Nanobody substitutions at the surface of 6-carboxy-5,6,7,8-tetrahydropterin synthase

The target is a bacterial 6-carboxy-5,6,7,8-tetrahydropterin synthase: MKKRLTKIELFKQAMNFSAGHFTIFSDSERENLHGHSFSVYVMFEAEVTNNGMTFDYGIYKEIILNICQFLDEVFLLPLKNPYLKIEEFDEYIYALFNGGKEKIPFLKRDVKLLPVRNITVEELSHWFLQQLLVNVQENQEHLIQTIEVKIFSGPGQSGSSFWSKK

The starting binder is a nanobody of 118 residues: EVQLVESGGGVVQPGGSLRLSCAASGFTLSKVLMYWYRQAAGIERELIATIANDGDTSYVDSVKGRFTISRDNSENTMYLQMNSLRAEDTGLYYCAREVFTSREFSYWGQGTLVTVSS

Structures and outcomes here are computed, not measured, with each effect drawn from comparing predicted interfaces. Numbering runs sequentially along each chain rather than by an antibody scheme.

The nanobody's CDR3 loop lies against target helices that mix hydrophobic I67, F70 and W127 with polar N66 and Q131. CDR1 meets the target's P115 and V134, CDR2 reaches its K80, and the framework rests along a target strand bearing K85, I86 and E88. Salt bridges join binder D56 to target K80 and binder R97 to target E138.

Round 1 substitutes F to V at position 100 in CDR3, where the ring sits among the target's N66, I67, F70, W127 and Q131. This is predicted to destabilize the complex greatly, so the starting design remains the current lead. The variant cannot be placed reliably on the target. Valine is probably too short to fill the space between these helices.

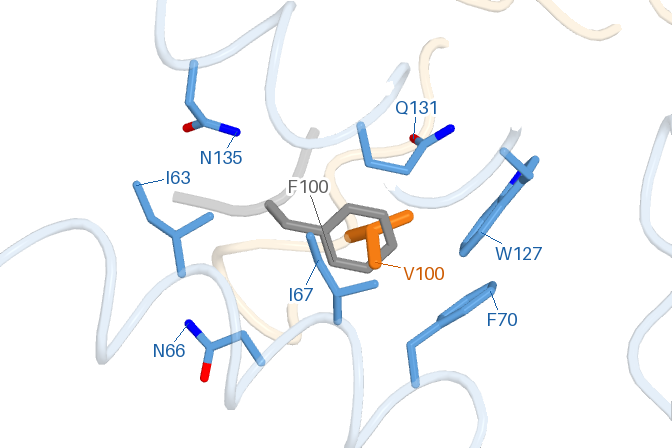
F to V at position 100 among target I67, F70 and W127, with the old side chain gray, the new one orange and target residues blue. The close-ups each come from a single predicted structure, whose polar contacts are dashed; the text follows the consensus of the predictions, so the two can differ.

Round 2 tries E to H at position 98, a CDR3 residue that leans on target F70. The variant is expected to be a much stronger binder and becomes the current lead. H98 keeps that contact, while binder F105 gains target F70, binder T101 gains target I63, and binder S58 gains target L79. Binder F100 loses touch with target W127. A mostly neutral ring likely suits an aromatic neighbor better than a carboxylate, which is costly to shield from water.

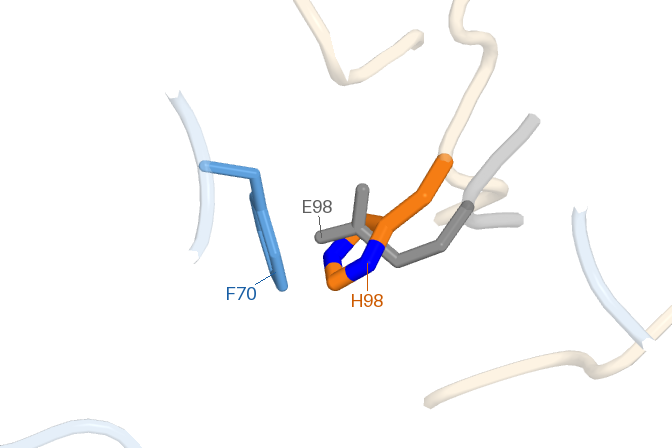
E to H at position 98, beside target F70.

Round 3 changes S to I at position 102 in CDR3, whose backbone hydrogen bonds to target N66. A much weaker binder is expected, and serine stays. No dependable binding pose emerges, but a bulky, branched side chain may crowd the helix or bend the loop out of shape.

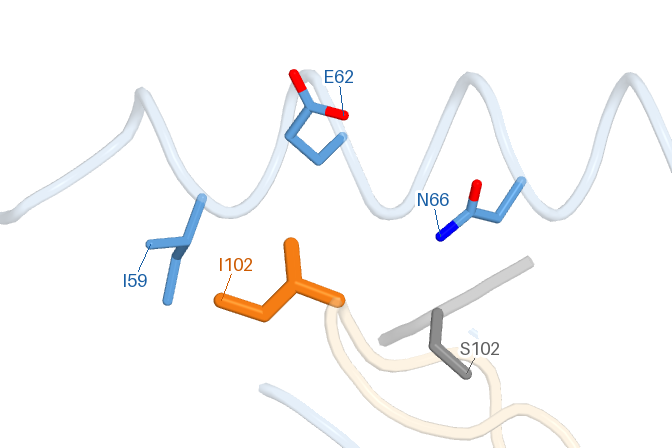
S to I at position 102, near target I59, E62 and N66.

Round 4 moves to CDR2 with S to Y at position 58, where serine nestles against the target's L79 and K80. The substitution is predicted to destabilize the complex severely and is dropped. The modelled placement is too uncertain to read contacts from, though tyrosine may simply be too large for the gap beside this target loop.

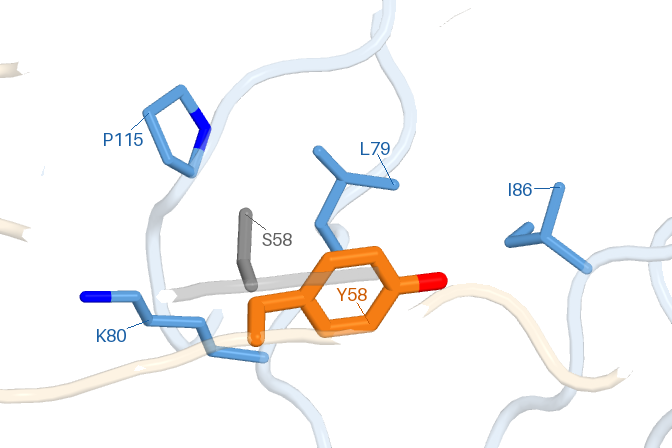
S to Y at position 58, near target L79, K80, I86 and P115.

Round 5 tests F to M at position 100, whose ring now contacts target N66, I67, F70 and Q131. The result is expected to be a far weaker binder, so phenylalanine is kept. Again there is no trustworthy pose. Methionine is hydrophobic and longer than valine, which suggests that the site needs a flat, rigid ring as well as reach.

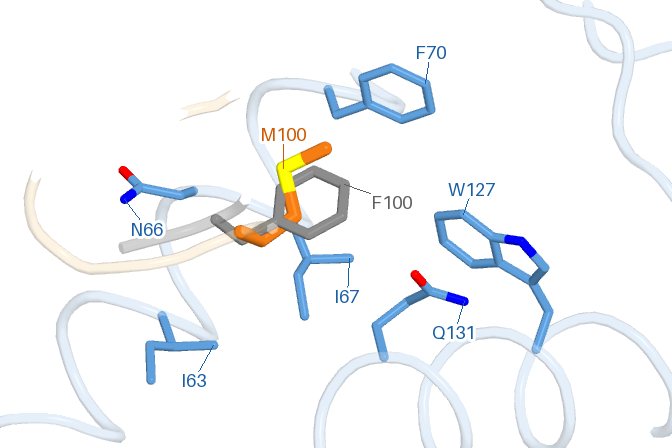
F to M at position 100, among target N66, I67, F70, W127 and Q131.

Round 6 substitutes E to Q at position 104, a CDR3 residue with no consistent target contact. This is predicted to stabilize the complex, and Q104 joins H98 in the current lead. Glutamine finds no regular partner either. Elsewhere, binder V60 meets target E88, binder S62 hydrogen bonds to the same glutamate, and the backbone of binder V99 bonds to target N135. Binder H98 and F105 lose target F70 and Q69, respectively. Removing a negative charge may help near an acidic surface, but no direct contact explains the gain.

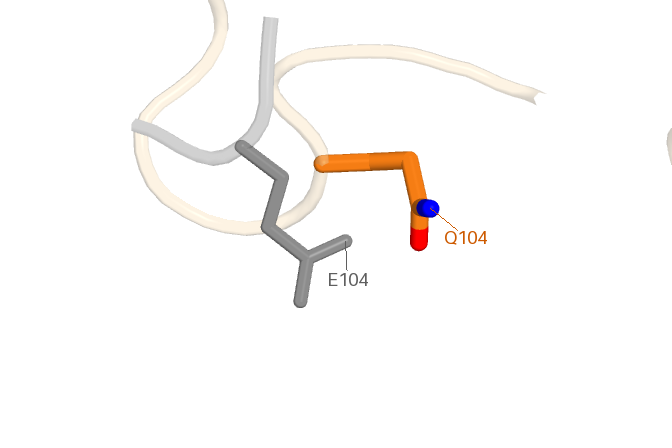
E to Q at position 104, with the old binder laid onto the new pose and no target residue close enough to draw.

Round 7 tries K to F at position 31 in CDR1, where lysine only grazes target Q137. The variant is expected to be a weaker binder and is set aside. Phenylalanine merely brushes target V134 and Q137, so it probably leaves a greasy ring exposed for little return.

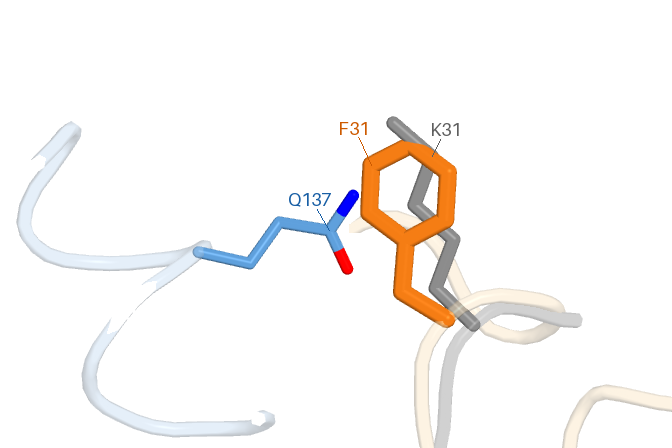
K to F at position 31, beside target Q137.

Round 8 changes S to N at position 58, next to target L79 and K80. The prediction is a strongly destabilized complex, and serine remains. Asparagine keeps both neighbors. Target E88 trades its hydrogen bond with binder S62 for a salt bridge with binder R38, and binder E44 meets target R109. Taken with the tyrosine result, this suggests a tight spot where even modest extra bulk shifts the framework.

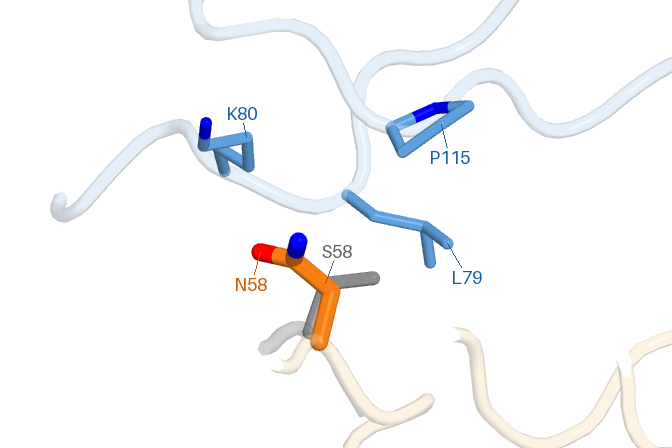
S to N at position 58, near target L79, K80 and P115.

Round 9 substitutes L to G at position 33, the CDR1 residue resting on target P115. This variant is expected to be a much weaker binder and goes no further. Glycine makes no lasting contact. The backbone hydrogen bond of binder F100 switches from target N66 to N135, and binder S62 and V99 lose their hydrogen bonds, although a few contacts form elsewhere. Leucine likely provides a hydrophobic support that also helps position CDR3.

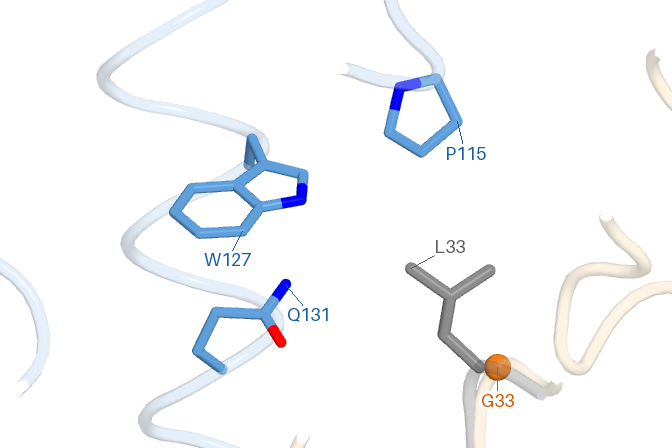
L to G at position 33, near target P115, W127 and Q131.

Round 10 tests F to Y at position 100, which in the current lead touches target N66, I67, F70, W127 and Q131. The substitution is predicted to destabilize the complex and is not kept. Tyrosine retains the backbone hydrogen bond to target N66 but no longer lies snugly against that residue, and framework contacts with target I86 and E88 are lost. The penalty is milder than for valine or methionine, plausibly because the ring survives while its hydroxyl fits awkwardly.

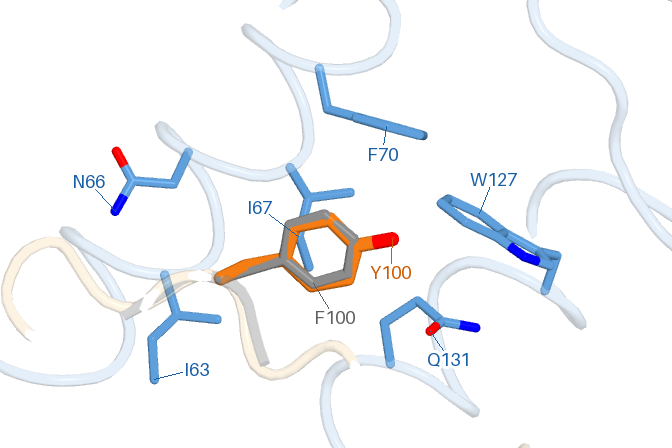
F to Y at position 100, among target N66, I67, F70, W127 and Q131.

Round 11 changes R to K at position 97, the CDR3 residue that forms a salt bridge with target E138. Predicted stability is about the same, and the current lead keeps arginine. Lysine makes the same bridge, though some framework contacts slip away. The positive charge seems to matter more than which side chain carries it.

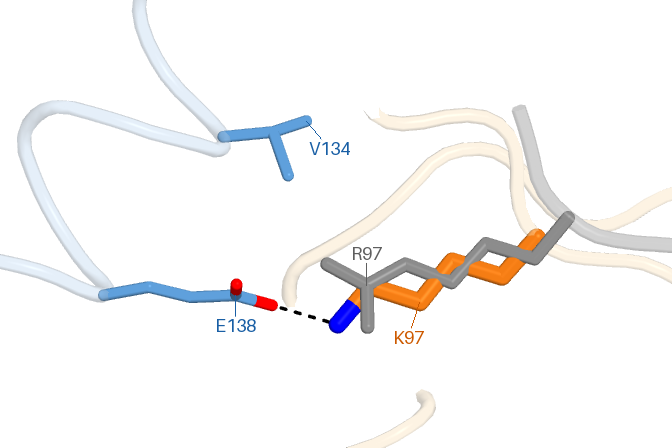
R to K at position 97, beside target V134 and E138.

Round 12 tries F to Y at position 27 in CDR1, where the ring skims target E138. A far weaker binder is expected, so phenylalanine stays. Tyrosine presses against target E138 and hydrogen bonds to it, but binder V60 and S62 lose target E88, and binder V99 loses its bond to target N135. The new bond may pull the nanobody away from a better overall fit.

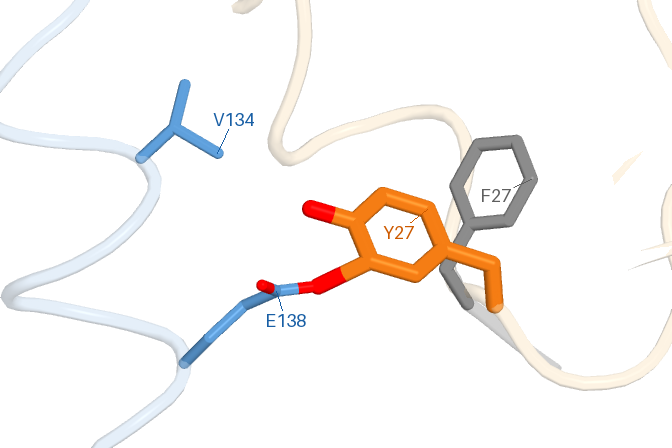
F to Y at position 27, beside target V134 and E138.

Round 13 substitutes S to I at position 106 in CDR3, where serine has no regular partner on the target. The change is predicted to stabilize the complex, and I106 enters the current lead alongside H98 and Q104. Isoleucine reaches target F70, binder H98 now touches target F70 and W127, and binder F105 regains target Q69. Hydrogen bonds from binder S62, V99 and S102 are lost, so fuller cover of the aromatic patch appears to outweigh them.

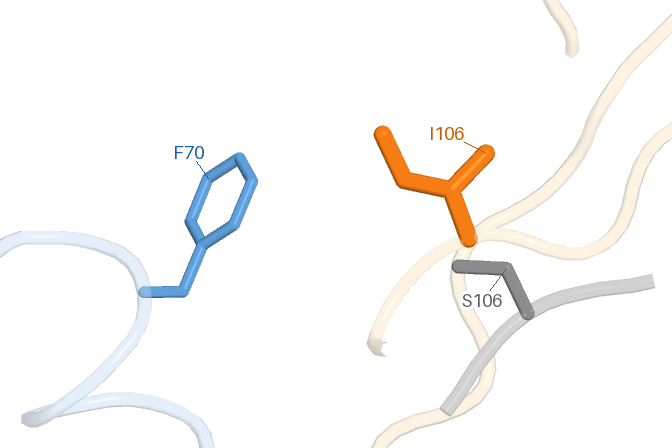
S to I at position 106, beside target F70.

Round 14 applies K to F at position 31 to this new background, in which lysine lightly brushes target V134 and Q137. Binding is expected to be essentially unchanged, and lysine is retained. The ring now settles against target Q137, while binder I106 loses target F70. The two effects may cancel, and the contrast with round 7 suggests that a substitution's cost depends on the rest of the design.

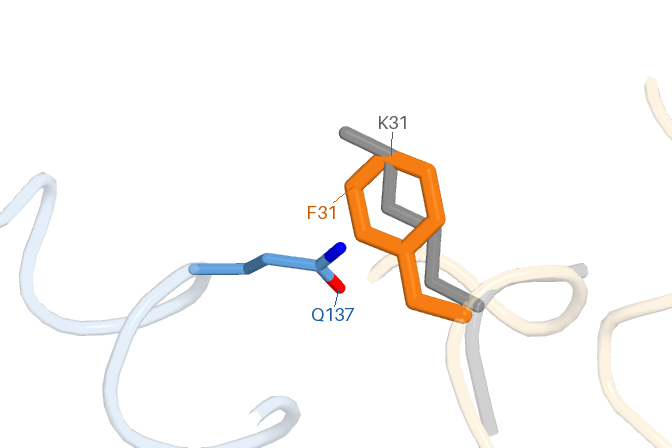
K to F at position 31, with target Q137.

Round 15 changes T to F at position 101, a CDR3 residue seated against target I63. This is predicted to destabilize the complex sharply and is discarded. Phenylalanine makes only glancing contact with target I63, N66 and N135, while binder H98 loses target W127 and binder I106 loses target F70. The ring probably cannot fit where threonine does and unseats the loop.

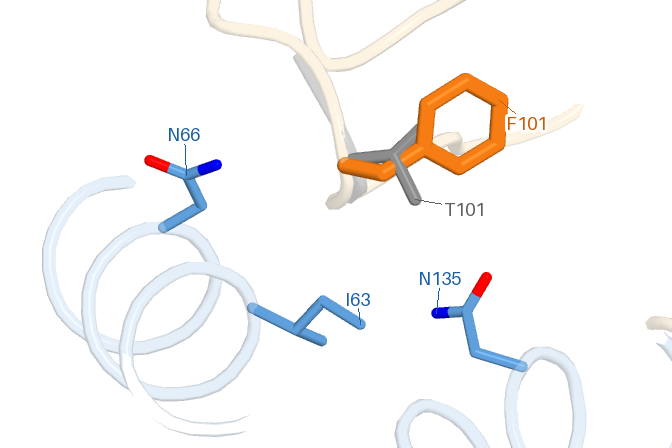
T to F at position 101, near target I63, N66 and N135.

Round 16 tests R to S at position 103 in CDR3, where arginine just reaches target E62, N66 and Q69. The variant is expected to be neither a stronger nor a weaker binder, so the current lead stands. Serine grazes only target N66, and binder H98 and I106 again lose target W127 and F70, respectively. Arginine seems to contribute little, and those same losses are unlikely to explain round 15 by themselves.

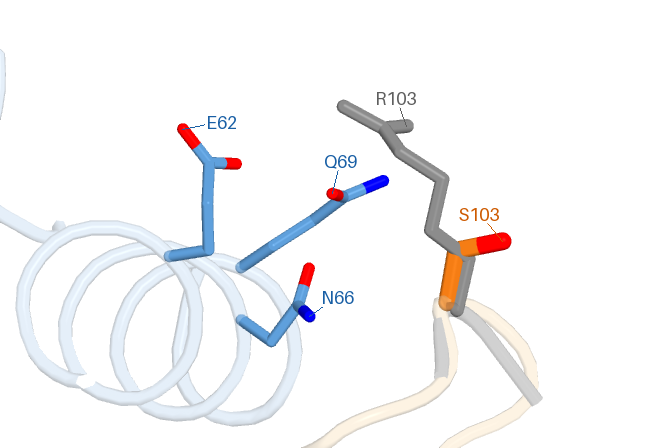
R to S at position 103, near target E62, N66 and Q69.

The best design overall comes from round 13 and carries E to H at position 98, E to Q at position 104 and S to I at position 106. It has a confidently modelled interface and is expected to be a much stronger binder than the start.

Its sequence is: EVQLVESGGGVVQPGGSLRLSCAASGFTLSKVLMYWYRQAAGIERELIATIANDGDTSYVDSVKGRFTISRDNSENTMYLQMNSLRAEDTGLYYCARHVFTSRQFIYWGQGTLVTVSS

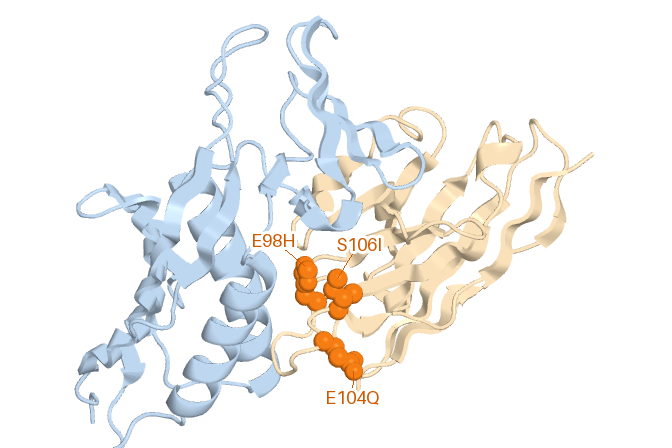
The whole final complex, with the target pale blue, the binder pale orange and the side chains that differ from the start as orange spheres.

Against this target, the predictions favor a CDR3 that surrounds target F70 with rings and hydrophobic side chains, here the binder's H98, F100, F105 and I106. Position 100 prefers phenylalanine to valine, methionine and even tyrosine. Around that core, the favored binder has leucine at 33 against target P115, a positive charge at 97 facing target E138, and neutral glutamine at 104. It also retains the salt bridge from binder D56 to target K80, which no round tests.

The predictions argue against glutamate at binder positions 98 and 104, larger side chains in place of its S58, T101 and S102, glycine at 33, and an added hydroxyl at 27. They favor a close fit over the target's aromatic patch, with small polar residues where space appears tight.